User: The target is an acyl carrier protein from Pseudonocardiaceae.

Target sequence: MNAVVVERAGEIKELVCRVLEIEPEKVSDTDLFTDDLGADSMKLIELLANLEIEFDVEIDEDEIERLVNLRGVYDVLSAALDA

Starting nanobody, numbered sequentially along its chain: QVQLVESGGGLVQPGGSLRLSCAASGFTSDPDYMELLGWFRQAPGQGLEAVAAISDRDGSLYYADSVKGRFTISRDNSKNTLYLQMNSLRAEDTAVYYCAAFYVSILRPYKFLYYWGQGTLVTVSS

The predicted pose of the binder on its target:
């Protein structure tokens, strides 16, 4: 896991929950954004854009499918930052 | 290859109106994907905010709360053009506005492709 992701894990969770409009206290790392937490496709697209801007990364098309839960967000960011 | 070109940005006084246009080309018709066309904006020193979007599947509309009642998204399919009519403009609407196209897989809803325009600057200042 990239050190930036580990250090900023709480901040990343706050960004994700703010964009997706979900309560941070009610989300686990493995709850699915759509099926479990009710996020729609527009909010997922907004999330992708904000992650790329905040971390100054370009997320590979093959990695976008992993943005399904908070664990996926950490993994995708870690891979993009290590690249 | 999808290409998006924004136009219509500029300087306008508070309370004024402006219409943004996005000329689109290279769209693909794939029944396994839903097409979303939209406008995003980024104010200086801030993150990207989704402003408005329209779905090609059922015509569903999305508006950010900050623009509801003031902005209207529309699409002219005969000209392959997306519009954003901005009325009652405020200083906080100052931003670079980006046109975007998203293709969301119906079978795998976390799979999507996206294309961005280059942006058009809107400045609301007296």
């Amino acid at each position: 896991m990239n050190a930036v992701v580990v250090e900023r894990a709480g901040e990343i969770k706050e960004l994700v929950c703010r964009v997706l409009e979900i309560e941070p206290e009610k989300v686990s790392d493995t709850d699915l954004f759509t099926d479990d937490l009710g996020a729609d496709s527009m909010k997922l697209i907004e999330l992708l854009a904000n992650l790329e801007i905040e971390f100054d990364v370009e997320i590979d098309e093959d990695e976008i499918e992993r943005l399904v839960n908070l664990r996926g967000v950490y993994d995708v960011l870690s891979a993009a930052l290590d690249a | 290859q999808v290409q998006l070109v924004e136009s219509g940005g500029g300087l306008v006084q508070p309370g004024g109106s402006l219409r943004l246009s996005c000329a689109a080309s290279g769209f693909t018709s794939d029944p396994d994907y839903m097409e979303l066309l939209g406008w995003f904006r980024q104010a200086p020193g801030q993150g990207l905010e989704a402003v408005a979007a329209i779905s090609d599947r059922d015509g569903s509309l999305y508006y950010a709360d900050s623009v509801k009642g003031r902005f209207t998204i529309s699409r002219d399919n005969s000209k392959n053009t997306l519009y954003l009519q901005m009325n009652s403009l405020r200083a906080e609407d100052t931003a670079v506005y980006y046109c975007a196209a998203f293709y969301v897989s119906i079978l795998r809803p976390y799979k999507f492709l996206y294309y961005w325009g280059q942006g058009t600057l809107v400045t609301v200042s007296s």

Advisor: All structures and effects on binding here are a prediction model's estimates, presumably reasonable but not measured.

User: The first candidate is R108N, in the binder's CDR3. How does it fare?

Advisor: It is predicted to bind much more tightly and becomes the running best. Arg108 forms a salt bridge with target Glu65, whereas Asn108 only grazes that residue. The bridge therefore seems dispensable, though the contacts don't explain the gain.

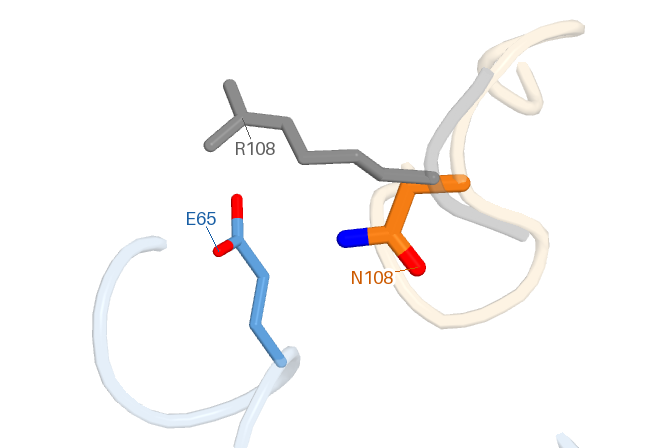
R108N beside target Glu65, with the old side chain gray, the new one orange and the target blue. The close-ups each come from a single predicted structure, whose polar contacts are dashed; only those that persist from model to model count as bonds in the text.

User: What about Y110L, in the same loop?

Advisor: The predicted effect is strongly negative, so Tyr110 stays. The tyrosine hydrogen-bonds to the backbone and side chain of target Thr34 and rests against Thr34, Leu44, Glu65, Leu67 and Val68. With leucine, no reliable binding arrangement emerges. Leucine has neither ring nor hydroxyl, so it probably cannot satisfy this partly polar, partly greasy site.

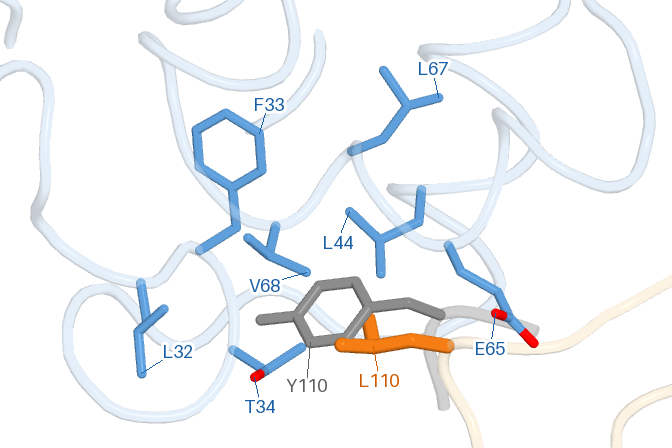
Y110L among target residues including Thr34, Leu44 and Val68.

User: And three CDR3 swaps together, Y110V, F112Y and Y114S?

Advisor: This candidate is predicted to bind far more weakly and is dropped. In the running best, Tyr110 holds the site around target Thr34, Phe112 lies on the target's hydrophobic Leu44, Ile45, Leu48 and Ile64, and Tyr114 touches target Leu48 and Ile64 while hydrogen-bonding to Glu52. The variant cannot be placed with confidence, and the blame cannot be divided among its swaps.

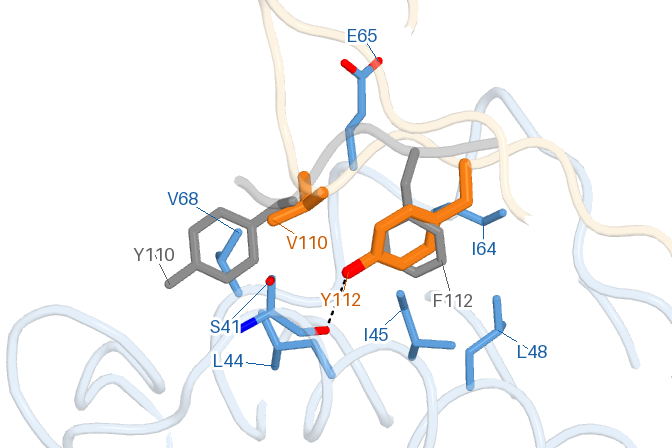
Y110V and F112Y with target Leu44, Ile45, Leu48, Ile64 and neighbors.

User: What does N108A do?

Advisor: It has a large negative predicted effect, and Asn108 is kept. Asparagine only brushes target Glu65, yet with alanine the whole complex becomes uncertain, which that contact cannot explain. Since asparagine fares better than both arginine and alanine, it may favor a useful loop shape.

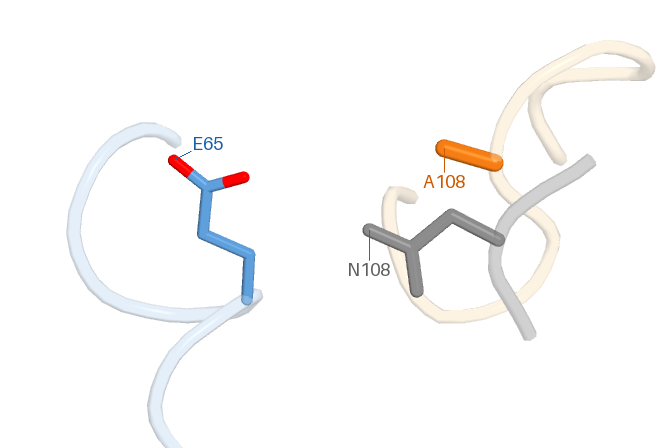
N108A next to target Glu65.

User: How about L113T with Y114S, further along CDR3?

Advisor: The pair is predicted to bind more tightly, and both swaps join R108N in the running best. Leu113 merely leans on target Glu61, while Thr113 hydrogen-bonds to it, and a hydroxyl is a natural partner for a carboxylate. Ser114 gives up the tyrosine's contacts with target Leu48, Ile64 and Glu52, and the binder's own framework Leu48 leaves target Ile53. The new bond may outweigh these losses, but neither swap is tested alone.

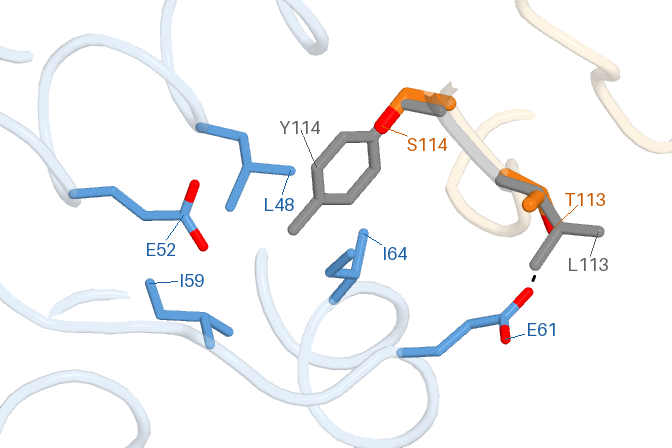
L113T and Y114S with target Leu48, Glu52, Ile59, Glu61 and Ile64.

User: What happens with K111Y and F112M?

Advisor: The candidate is predicted to bind much more weakly, leaving the running best unchanged. Lys111 lies against target Glu65 and Phe112 covers the hydrophobic patch around target Ile45, but the variant has no dependable placement. Flexible methionine may fill that patch less well than a rigid ring, although K111Y could also be responsible.

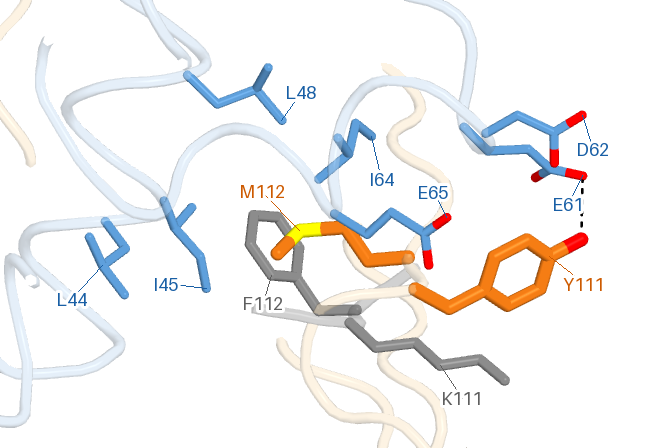
K111Y and F112M near target residues including Ile45, Leu48, Ile64 and Glu65.

User: And F112H by itself?

Advisor: The predicted effect is negative, so Phe112 remains. Histidine still meets target Ile45, Leu48 and Ile64, but loses Leu44. Its smaller, more polar ring is probably a poorer match for these aliphatic side chains.

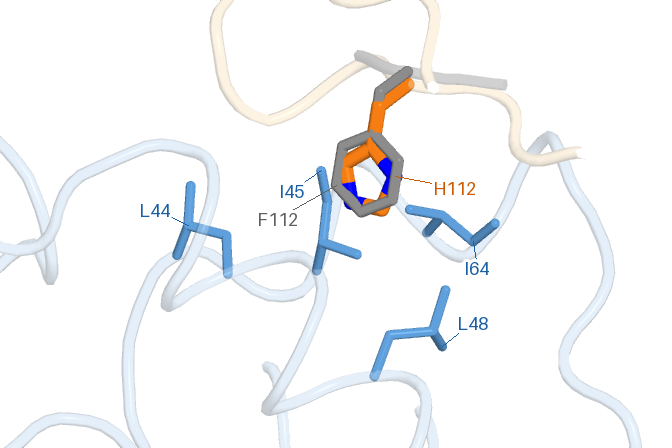
F112H against target Leu44, Ile45, Leu48 and Ile64.

User: What comes of V104Y, earlier in CDR3?

Advisor: This swap is predicted to make the nanobody bind far more weakly, and it is not kept. Val104 sits against Ser41, on a target helix, while the tyrosine version yields no trustworthy complex. There may simply be too little room for a large ring.

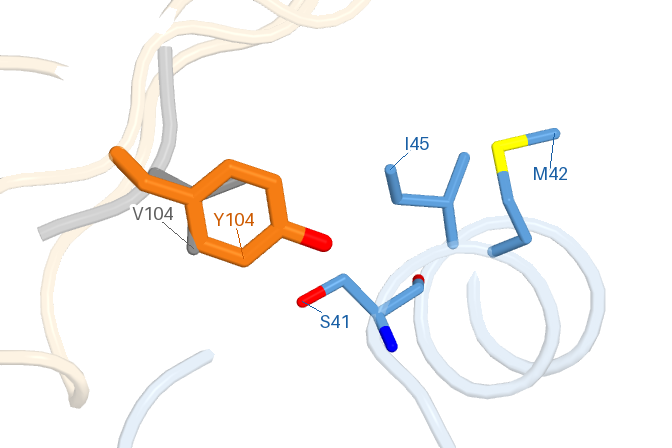
V104Y laid onto the earlier design's pose, with target Ser41, Met42 and Ile45.

User: How does Y110V do when paired with K111P?

Advisor: The predicted effect is strongly negative, and both are discarded. Tyr110's bonds to target Thr34 and Lys111's contact with target Glu65 give way to an uncertain arrangement. Valine's side chain cannot hydrogen-bond, and proline restricts the backbone, so either could unsettle the loop.

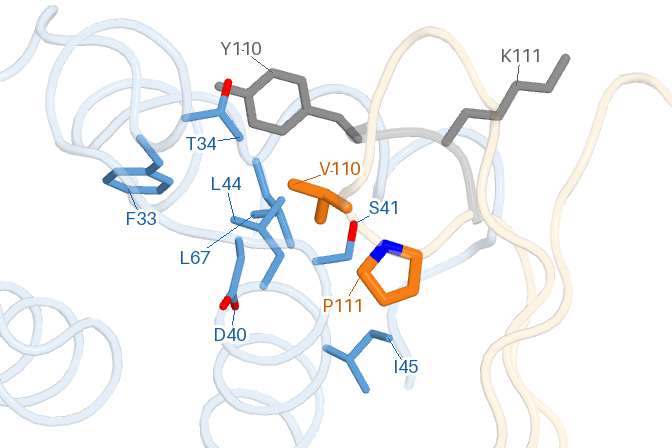
Y110V and K111P laid onto the earlier design's pose, near target Thr34, Leu44 and Leu67.

User: What about Y62W in CDR2 with P109N in CDR3?

Advisor: That combination is predicted to bind much more weakly, so the running best stands. Trp62 touches target Met42 just as Tyr62 does. Pro109 rests on target Thr34, whereas Asn109 only skims Thr34, Ser41 and Leu44. Losing proline's rigidity beside binder Tyr110 is a plausible cause, but the bulkier tryptophan cannot be cleared.

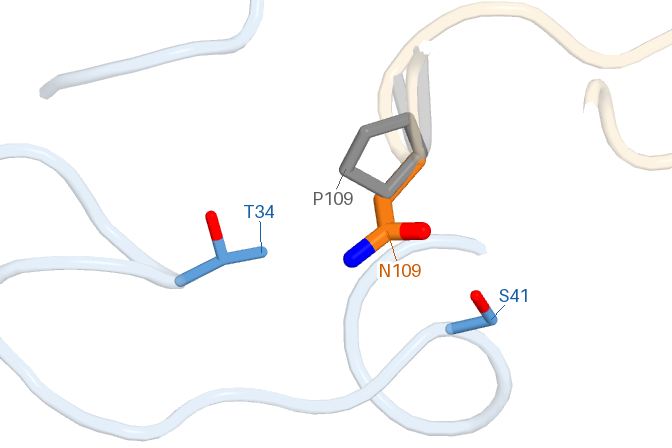
P109N with target Thr34 and Ser41.

User: What is the result of F112R?

Advisor: A large negative effect is predicted, and phenylalanine stays. Arg112 hydrogen-bonds to the backbone of target Leu44 and touches Leu44 and Ile64, but no longer covers target Ile45 or Leu48. Binder Phe40 also loses target Met42 and binder Pro109 loses target Thr34, although binder Leu48 regains target Ile53. As with histidine, polarity seems unwelcome here, and a backbone bond probably cannot pay for burying a charge.

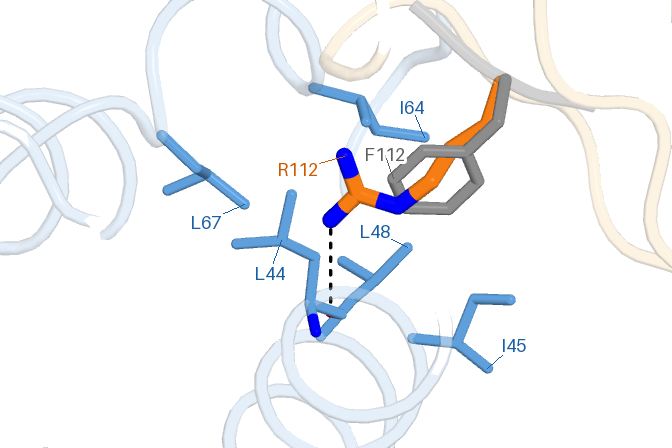
F112R among target Leu44, Ile45, Leu48, Ile64 and Leu67.

User: And V104T?

Advisor: It is predicted to bind more weakly, so Val104 is retained. Threonine has nearly valine's shape, but makes only glancing contact with target Ser41 and Ile45, where valine sits firmly on Ser41. Binder Leu48 again picks up target Ile53. Taken with the tyrosine result, this suggests that position 104 prefers something compact and nonpolar.

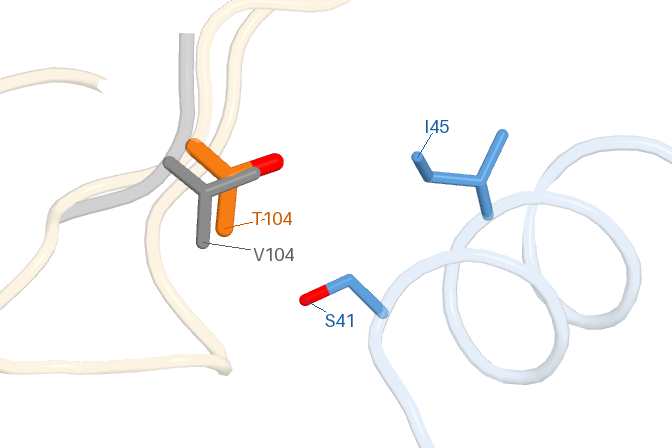
V104T beside target Ser41 and Ile45.

User: How do F102V, P109E and K111Y fare together in CDR3?

Advisor: Their predicted effect is negative, and none is carried forward. Val102 keeps phenylalanine's contact with target Ile45, and Tyr111 keeps lysine's with target Glu65. Glu109 still touches target Thr34 and adds a hydrogen bond to it, but brings a negative charge close to target Asp35. That repulsion could explain the loss, though it is not isolated from the other changes.

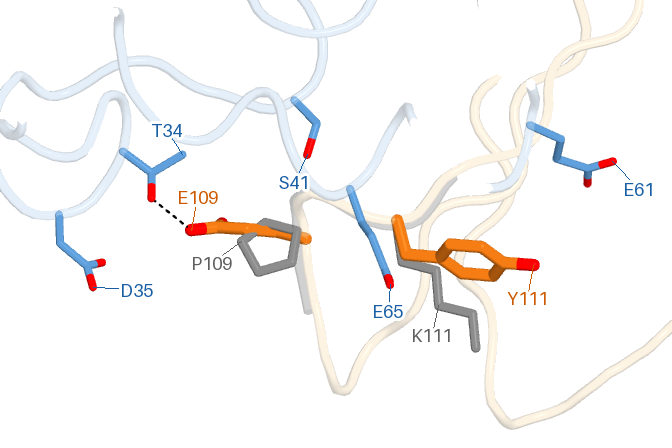
P109E and K111Y with target residues including Thr34, Asp35 and Glu65.

User: What does F102A do alone?

Advisor: This candidate is predicted to bind much more tightly and takes over as the running best. Ala102 still reaches target Ile45, as Phe102 does, and the binder's framework Phe40 gains a contact with target Glu46. The ring at 102 may be bulkier than the site needs, so that trimming it lets the target helix settle against the framework.

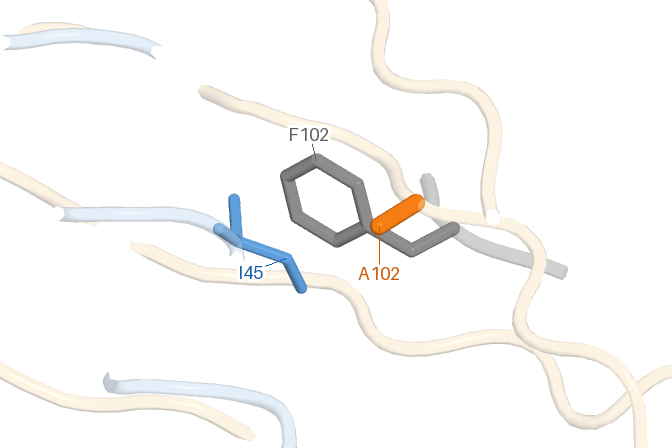
F102A next to target Ile45.

User: What about Y110F?

Advisor: The predicted effect is strongly negative, so tyrosine is kept. Phe110 preserves the packing against target Thr34, Leu44, Glu65, Leu67 and Val68 and even adds Phe33, but the hydrogen bonds to Thr34 vanish. Because the swap removes only the hydroxyl, it points to those bonds as an important part of this anchor.

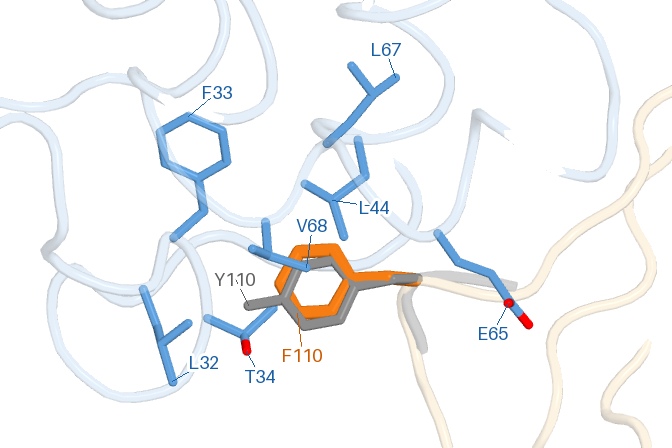
Y110F among target residues including Phe33, Thr34, Leu44 and Val68.

User: And Y110N?

Advisor: It is predicted to bind more weakly, and the running best holds. Of tyrosine's contacts, Asn110 retains only target Val68. It is polar but probably too short to span the site and bond to target Thr34. The contacts don't explain why it costs less than phenylalanine.

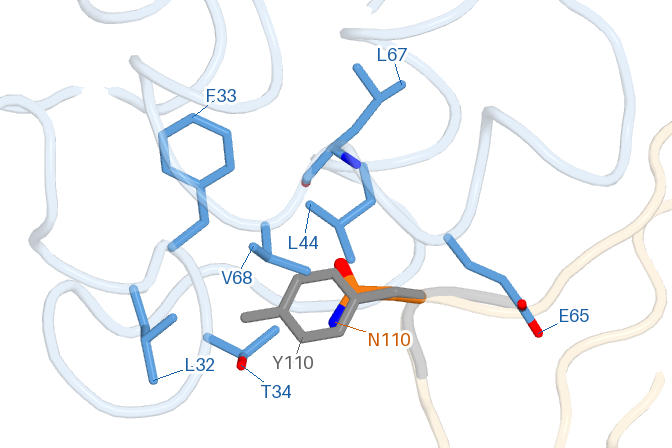
Y110N with target Thr34, Leu44, Val68 and neighbors.

User: What happens with M34D and E35L in CDR1, plus S114V in CDR3?

Advisor: The predicted effect is positive, and all three enter the running best. Binder Met34 only grazes target Ser41, and Asp34 has no lasting contact; neither does binder position 35, before or after. Val114 nestles against target Ile45, which Ser114 hardly reaches. In the binder framework, Phe40 and Trp116 gain contact with target Ile45 and the backbone of Ala50 hydrogen-bonds to target Glu46, while in CDR3 Ala102 loses Ile45. Valine plausibly suits that greasy residue better than serine, but the CDR1 swaps may contribute indirectly.

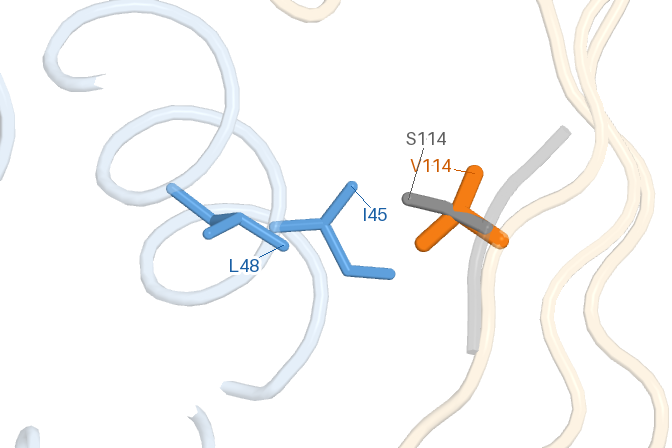
S114V beside target Ile45 and Leu48.

User: Which design is the best overall?

Advisor: The one carrying M34D, E35L, F102A, R108N, L113T and Y114V, the last by way of serine. It is predicted to bind much more tightly than the start, with a confidently modelled interface.

Its sequence: QVQLVESGGGLVQPGGSLRLSCAASGFTSDPDYDLLLGWFRQAPGQGLEAVAAISDRDGSLYYADSVKGRFTISRDNSKNTLYLQMNSLRAEDTAVYYCAAAYVSILNPYKFTVYWGQGTLVTVSS

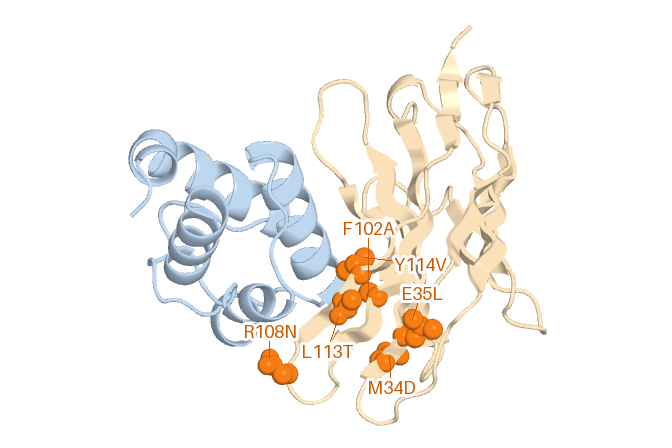
The whole final complex, with the target pale blue, the binder pale orange and side chains that differ from the start as orange spheres.

User: What does this target want from a binder?

Advisor: The predictions favor two aromatic anchors in CDR3. Position 110 needs tyrosine, which in the final design hydrogen-bonds to target Thr34 and the backbone of Phe33 while its ring lies against Leu44, Glu65 and Val68. Position 112 does best as phenylalanine, covering target Leu44, Ile45, Leu48 and Ile64.

Around them, modest side chains are favored: alanine at 102, valine at 104 against target Ser41, and asparagine at 108. With less certainty, since the evidence comes from combined swaps, so are Pro109 on target Thr34, Thr113 bonded to target Glu61, and Val114 on target Ile45. Outside CDR3, binder Phe40, Ala53 and Tyr62 surround target Met42, binder Trp116 covers target Ile45 and Ala49, and backbone hydrogen bonds link binder Leu48 and Ala50 to target Asn50 and Glu46.

The predictions argue against removing the ring or hydroxyl at 110, polar or charged residues at 112, bulk or polarity at 104, a large ring at 102, arginine or alanine at 108, and possibly a negative charge near target Asp35.